A tyrosine on a loop, next to a helix that presents leucine, alanine and methionine side chains, is the landmark of this site. The target is a helicase-associated domain-containing protein from an unclassified Prevotella, possibly a single domain of it, and the binder is a 90-residue minibinder. All structures and binding effects described here are predicted by computation, not measured in a laboratory.

Target sequence: MARNREESWDAMYQLAVAYVMEHHQMPAKSNKEYANILNWWKYNRKKYNQGTLNNSHAEKLIELSKMRTIHELH

Starting binder: HQQQADDKDEDQQFKLFKLFLKLLKKMMKKQGKISPKAKKIFRELQKLIKQRNPSSFQQIQSLLLELLRILREEKEKEKKAKKKKKKKHQ

This is the structural model for those sequences.
């Protein structure tokens, strides 16, 4: 299925979308069942903050962050 | 040489499929009313993922995305219906 890096990235993105739609937050660090979603999120957020994430992925990270009901800044 | 990476990737992919389906099942339980189409897709996904046939990877991914799309639409329609019930004419 995820035969290249772009397909693998998209699969993780869609999984994260499903999680945030259901829980309105990323998994807690104590959530071992969904730790891969949190690790994926942290890794890509770091790349976004460093400016090394491509534009397509950066747009998706922004949209995913907007789906959270956390303490996004005001 | 290239063949060995395929086995590891397959195991990781089915693990992700199972996690994805588990999330969708939780979403279905919370929505209260689930369309027959969503139920049919969910049952087909359970069957395909249990079979673990690598030739079904694209079909499984397509069905997971379709089920997510349907559940997002049903949730949005439910939210809009509740908003309309709150609005009253003066």
């Amino acid at each position: 299925m995820a035969r290249n890096r772009e397909e693998s990235w998209d699969a993780m993105y869609q999984l994260a979308v499903a999680y945030v739609m259901e829980h309105h937050q990323m998994p807690a660090k104590s959530n071992k069942e969904y730790a891969n979603i949190l690790n994926w999120w942290k890794y890509n957020r770091k790349k976004y903050n460093q400016g090394t994430l491509n534009n397509s992925h950066a747009e998706k990270l922004i949209e995913l962050s907007k789906m959270r009901t956390i303490h996004e800044l005001h | 040489h290239q063949q060995q990476a395929d086995d590891k990737d397959e195991d990781q992919q089915f693990k992700l499929f199972k996690l994805f389906l588990k999330l969708l099942k939780k979403m279905m339980k919370k929505q209260g009313k689930i369309s027959p189409k969503a139920k049919k897709i969910f049952r087909e996904l359970q069957k395909l993922i249990k079979q673990r046939n690598p030739s079904s990877f694209q079909q499984i991914q397509s069905l997971l995305l379709e089920l997510l799309r349907i559940l997002r639409e049903e949730k949005e329609k439910e939210k809009k219906a509740k908003k309309k019930k709150k609005k009253k004419h003066q």

At the start, the binder's first helix lies along the target from Met12 to Glu22 and reaches that tyrosine, Tyr34, while its third helix meets target Gln14, Ala18 and Met21. Each round makes substitutions in the binder and is compared with the parent sequence, the best design up to that point.

Round 1 tests Phe20Thr, in the first helix, where the phenylalanine rests against target Gln14, Leu15 and Ala18. The variant outperforms the starting design in silico and becomes the parent sequence. Thr20 touches only Leu15, but binder Leu19 now reaches Leu15 too, and the backbone of binder Gln61 hydrogen-bonds to target Gln14, which binder Leu65 no longer contacts. Removing the bulky ring may let both helices settle more comfortably.

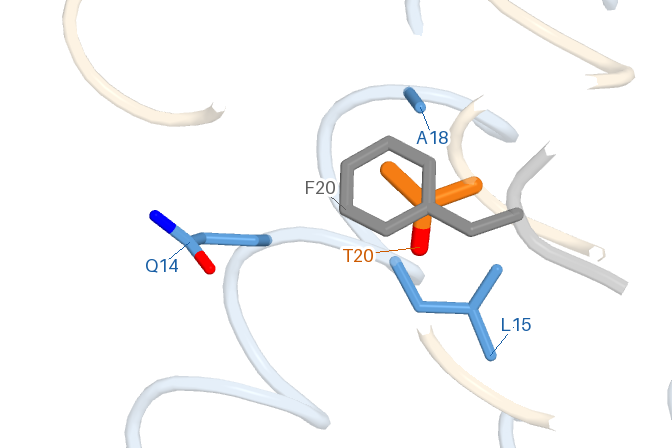
Phe20Thr beside target Gln14, Leu15 and Ala18, with the old side chain in gray, the new one in orange and target residues in blue. Here and below, any dashes link polar atoms that lie close in one sampled model; the text follows the consensus of the predictions, so the two can differ.

Round 2 makes Phe57Tyr at a third-helix position with no lasting target contact. Predicted binding is essentially unchanged, and the parent sequence stays. Tyr57 leans on target Glu7 and hydrogen-bonds to its backbone, while binder Met27 gains target Ala18. A bond at this edge may do little more than replace one with water.

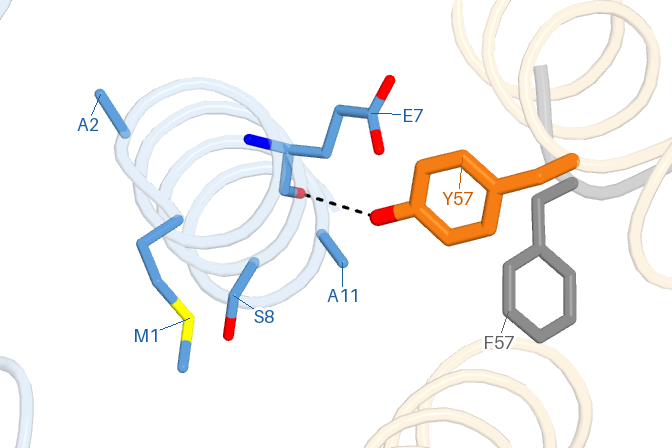
Phe57Tyr near target Glu7, Ser8 and Ala11.

Round 3 combines Leu23Met, Phe57Tyr and Leu68Ser. Leu23 sits against target Ala18, Tyr19 and Tyr34, Leu68 covers target Gln14, Val17 and Ala18, and Phe57 has no stable partner. The modelled interaction gets much weaker, and the set is dropped. Met23 keeps the leucine's partners and Tyr57 grazes Glu7, but Ser68 gives up its patch and only brushes target Met21. Binder Thr20 gains target Gln14, and the salt bridge from binder Lys22 to target Glu33 disappears. Lost hydrophobic cover at position 68 is a plausible cause, although it is not tested alone.

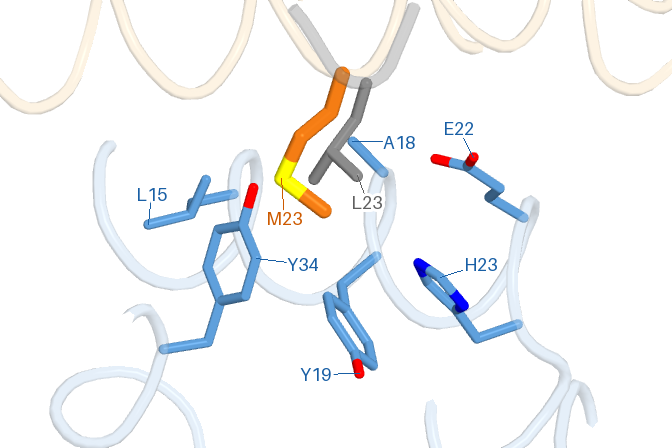
Leu23Met among target Ala18, Tyr19 and Tyr34.

In round 4, Lys22Arg replaces the first-helix lysine that pairs with Glu33 on the target loop. The variant ranks level with the parent sequence and is not kept. Arg22 forms the same salt bridge, suggesting that either positive side chain serves.

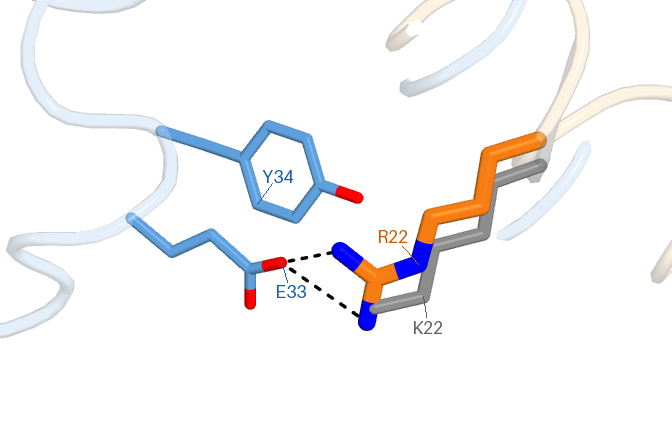
Lys22Arg beside target Glu33 and Tyr34.

Round 5 introduces Leu16Glu where the first-helix leucine lies against target Ala11 and Met12. The substitution is predicted to impair binding and is discarded. Glu16 retains Met12 but loses Ala11, probably because a carboxylate is costly to strip of water and gains little from nonpolar neighbours.

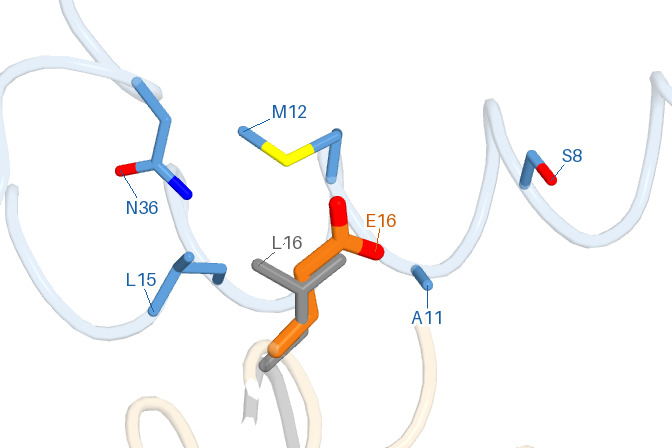
Leu16Glu near target Ala11, Met12 and Leu15.

Round 6 brings together Leu19Ile, Lys26Glu and Lys30Arg, all in the first helix. Leu19 contacts target Leu15 and Tyr34, Lys26 skims target Glu22, and Lys30 lies against Glu22 in a salt bridge. This design ranks lower and is set aside. Ile19 loses Tyr34, Glu26 makes no lasting contact, and Arg30 preserves the bridge. Binder Phe57 and Leu65 pick up target Glu7 and Gln14, respectively. The lost aromatic contact or a new negative charge near Glu22 could be responsible.

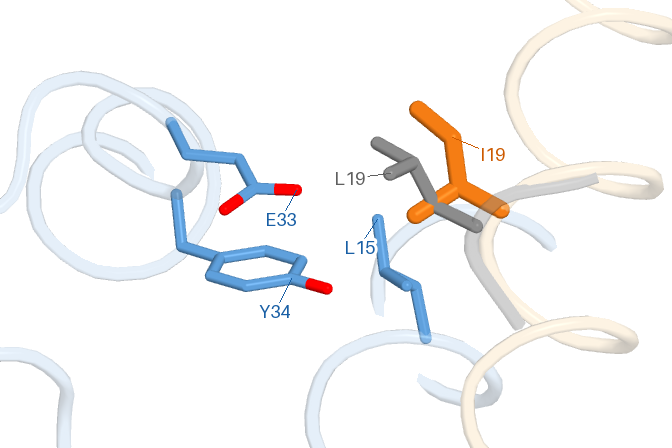
Leu19Ile with target Leu15, Glu33 and Tyr34.

Round 7 pairs Gln13Phe with Leu16Ile. The glutamine makes only glancing contact with target Glu7 and Ser8, and the leucine, a helical turn away, touches target Ala11 and Met12. The modelled interaction gets stronger, and both substitutions enter the parent sequence. Phe13 lies across Glu7, Ser8 and Ala11, and Ile16 adds target Leu15 to the leucine's partners. Further along, binder Leu23 gains target Glu22 and binder Met27 gains target Ala18. Together the new residues appear to extend the hydrophobic face along the target helix, though their shares cannot be separated.

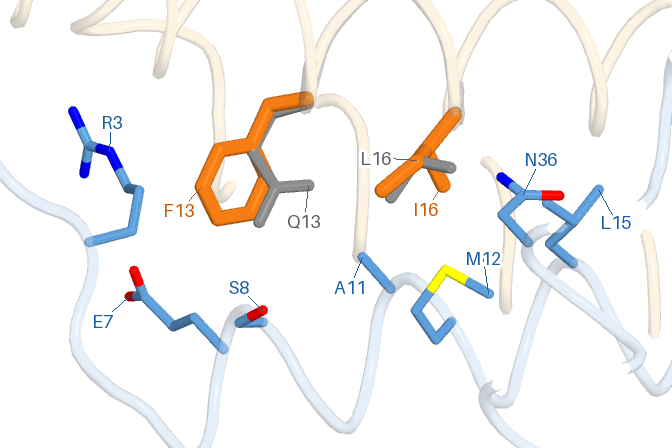
Gln13Phe and Leu16Ile against target Glu7, Ser8, Ala11, Met12 and Leu15.

Round 8 tests Phe13Glu, Ile16His and Leu64Phe. The first two replace the residues covering target Glu7, Ser8, Ala11, Met12 and Leu15, while Leu64, in the third helix, just reaches target Gln14. The variant underperforms in silico by a wide margin and is rejected. Glu13 only grazes target Met1 and Ser8. His16 keeps Met12 and Leu15 and hydrogen-bonds to target Asn36, and Phe64 remains marginal. Contact with target Ala18 passes from binder Met27 to binder Leu24. Neither position 13 nor 16 now covers Ala11, which may cost more than the hydrogen bond returns.

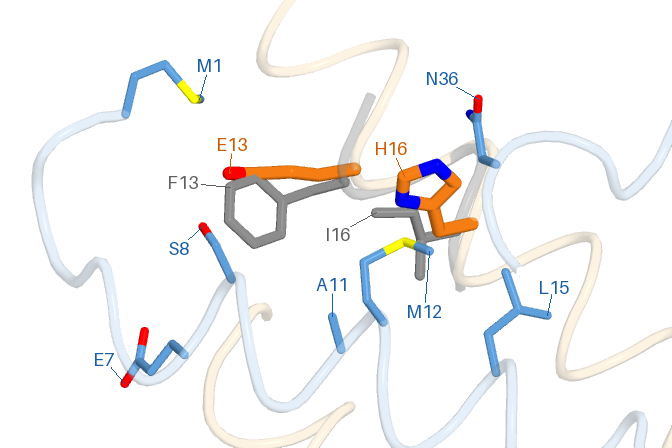
Phe13Glu and Ile16His near target Ser8, Ala11, Met12, Leu15 and Asn36.

Round 9 makes Leu19Gln, Gln61Leu and Leu64Ile. Leu19 rests on target Leu15 and Tyr34, Gln61 hydrogen-bonds to the backbone of target Glu7 and through its own backbone to target Gln14, and Leu64 brushes Gln14. The combination is predicted to improve binding and is carried forward. Gln19 keeps both of the leucine's partners and adds hydrogen bonds to target Asn36 and the Glu33 backbone. Leu61 trades its side-chain bond for packing against target Glu7, Asp10 and Ala11, retaining the backbone bond, and Ile64 settles onto Gln14. Binder Arg72 gains target Met67, while binder Thr20 leaves Leu15. Glutamine seems suited to the border between a nonpolar patch and a polar loop, but the tighter third helix may matter as much.

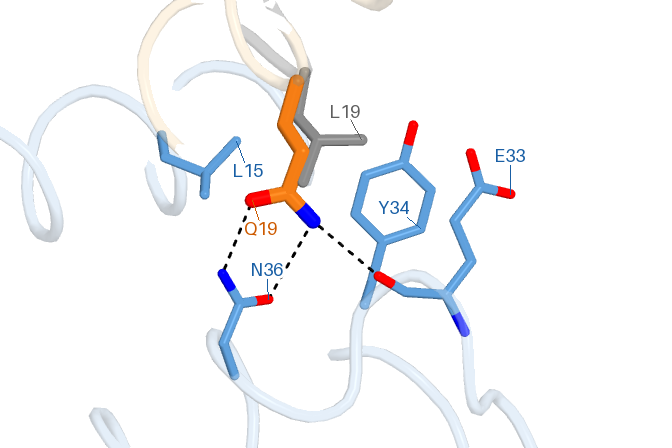
Leu19Gln among target Leu15, Glu33, Tyr34 and Asn36.

Round 10 combines Gln2His, Phe57Ile and Lys82Ala. Gln2, at the binder's N-terminal end, and Lys82, late in the third helix, have no stable target partners, and Phe57 only skims target Glu7. The design ranks higher and becomes the parent sequence. Ile57 still only skims Glu7, and His2 and Ala82 form no lasting contacts, so the interface does not explain the gain.

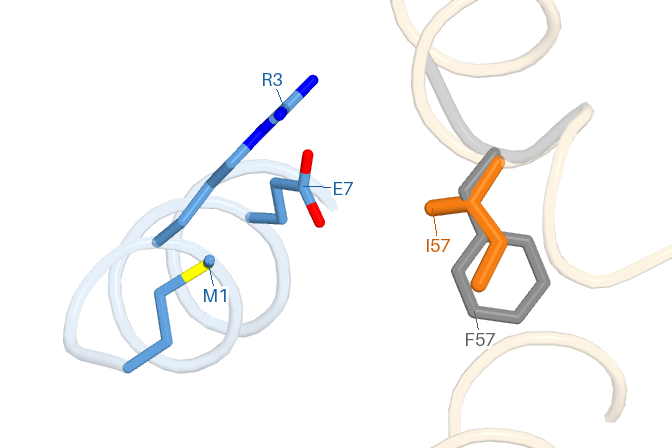
Phe57Ile near target Met1, Arg3 and Glu7.

In round 11, Ile16Glu alone replaces the isoleucine lying on target Ala11, Met12 and Leu15. Predicted binding is severely impaired, and the isoleucine stays. The binder adopts a different pose, in which Glu16 hydrogen-bonds to target Ser8 and leaves the nonpolar patch. As in round 5, this surface appears to accommodate a charge poorly.

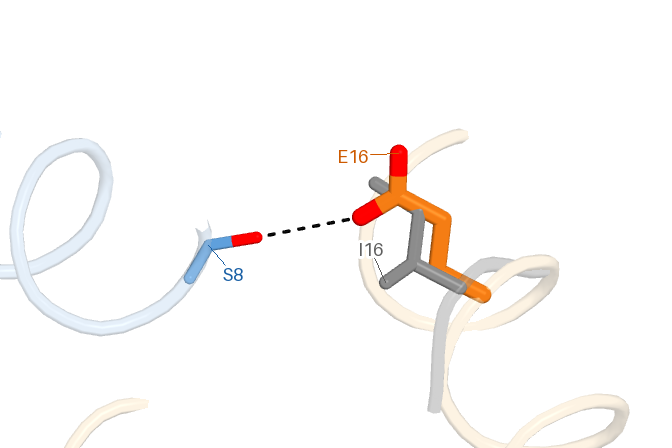
Ile16Glu near target Ser8, with the old binder laid onto the new pose.

Round 12 tests Gln58Ser and Arg72Trp in the third helix. Gln58 grazes target Glu7, and Arg72 lies on target Met21 and Met67 while forming a salt bridge with target Glu63. The pair performs about as well as the parent sequence in silico and is not adopted. Ser58 hydrogen-bonds to Glu7, and Trp72 keeps the methionines without the bridge. The changes could offset each other, or each could matter little.

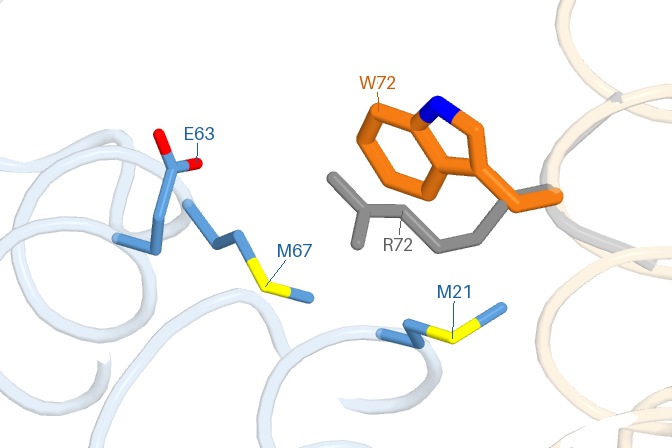
Arg72Trp beside target Met21, Glu63 and Met67.

Round 13 makes Lys26Arg, at a lysine that just reaches target Glu22. The ranking holds steady, and the lysine is retained. Arg26 is equally peripheral, consistent with a swap that preserves the charge, and binder Leu23 loses its Glu22 contact at no evident cost.

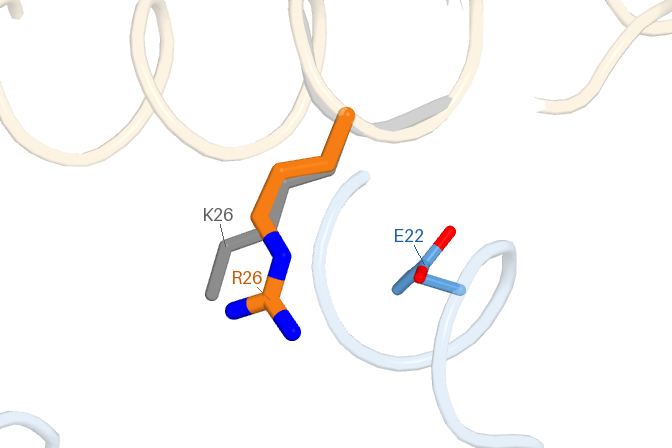
Lys26Arg near target Glu22.

Round 14 introduces Ala5Leu early in the first helix, where the alanine has no regular target contact. The modelled interaction is neither stronger nor weaker, so the parent sequence stands. Leu5 reaches target Asn4, a polar residue at the rim that probably offers little hydrophobic surface to bury.

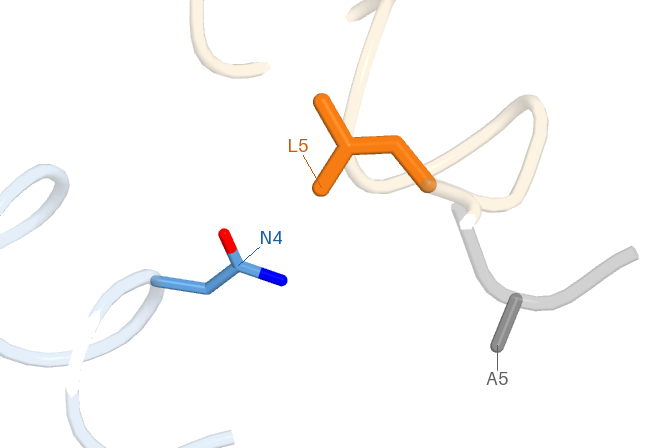
Ala5Leu beside target Asn4, with the old binder laid onto the new pose.

Round 15 pairs Gln3Glu with Asp6Ser, at first-helix positions that do not engage the target. Predicted binding stays about the same, and neither is kept. The new residues also lack stable contacts and presumably face solvent.

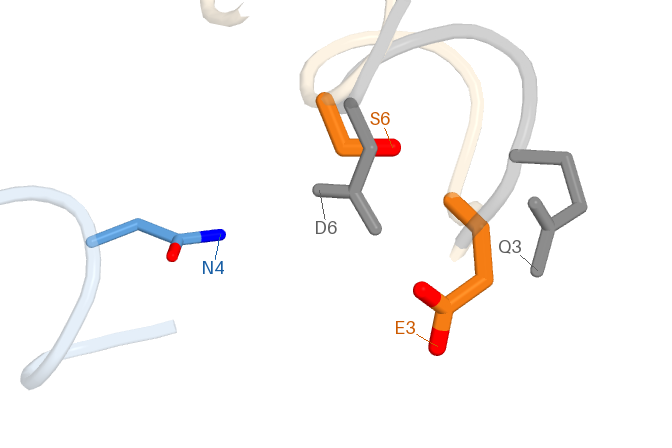
Gln3Glu and Asp6Ser, with target Asn4.

Round 16 combines Phe13Tyr, Gln19Asn and Lys26Leu. Phe13 covers target Glu7, Ser8 and Ala11, and Lys26 skims target Glu22. Gln19 contacts target Leu15 and Tyr34 and hydrogen-bonds to Asn36 and the Glu33 backbone. The variant underperforms in silico and is dropped. Tyr13 keeps the ring's contacts and adds a hydrogen bond to the Ser8 backbone, Leu26 stays marginal, and Asn19 retains only Tyr34. Asparagine, one methylene shorter, probably cannot reach the glutamine's other partners, though the accompanying substitutions may contribute.

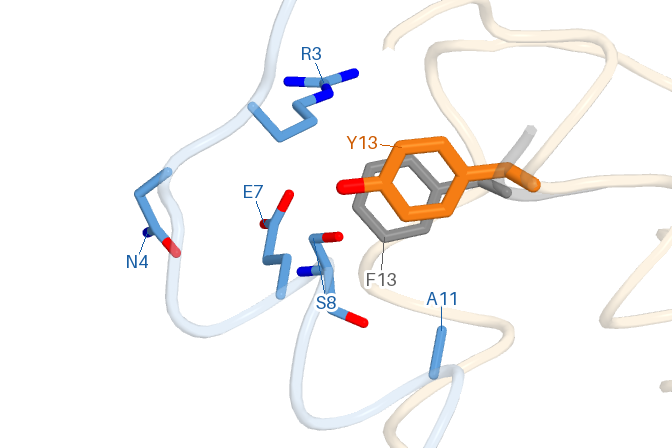
Phe13Tyr against target Glu7, Ser8 and Ala11.

Round 17 tests Arg72Trp by itself, replacing the arginine that touches target Met21 and Met67 and pairs with Glu63. The design ranks alongside the parent sequence, which is retained. Trp72 again contacts both methionines without the salt bridge, suggesting that the bridge is dispensable when a large ring supplies the packing.

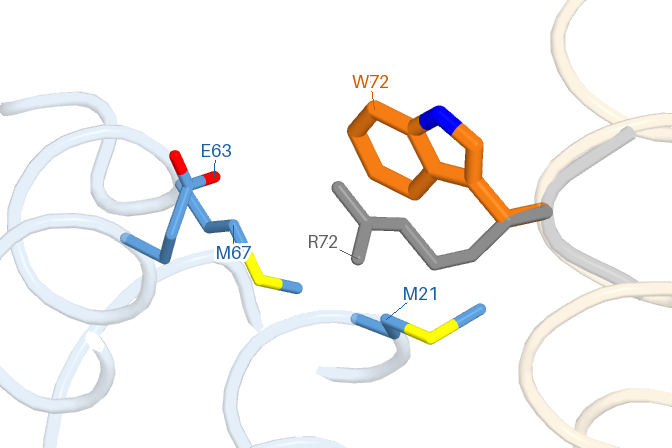
Arg72Trp alone, with target Met21, Glu63 and Met67.

The best design overall is that of round 10, which ranks far higher than the start and has a confidently predicted interface. It carries Gln2His, Gln13Phe, Leu16Ile, Leu19Gln, Phe20Thr, Phe57Ile, Gln61Leu, Leu64Ile and Lys82Ala.

Final binder: HHQQADDKDEDQFFKIFKQTLKLLKKMMKKQGKISPKAKKIFRELQKLIKQRNPSSIQQILSLILELLRILREEKEKEKKAAKKKKKKHQ

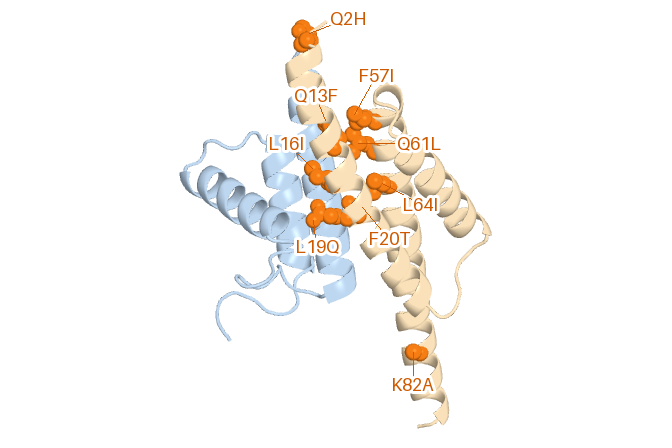
The whole final complex, with the target in pale blue, the binder in pale orange and side chains that differ from the start as orange spheres.

The predictions favor a binder that covers the target helix from Glu7 to Glu22 with two largely hydrophobic faces. On the binder's first helix, this means an aromatic ring at 13, a branched aliphatic residue at 16 over target Ala11, Met12 and Leu15, and Leu23 and Met27 around target Ala18, with threonine preferred to phenylalanine at 20. On the third helix, aliphatic residues at 61, 64 and 68 cover the target from Glu7 to Ala18, and either arginine or tryptophan at 72 lies on the target methionines.

Polar groups fit at the borders. Binder Gln19 spans target Leu15 and Tyr34 while bonding to Asn36 and the Glu33 backbone, positive residues at 22 and 30 meet target Glu33 and Glu22, and binder Lys75 hydrogen-bonds to the backbone of target Met21. The clearest thing to avoid is glutamate at binder position 16. On the less certain evidence of combined substitutions, the predictions also disfavor glutamate at 13, histidine at 16, isoleucine or asparagine at 19, and serine at 68, while extra rim contacts from positions 5, 57 and 58 bring no clear predicted benefit.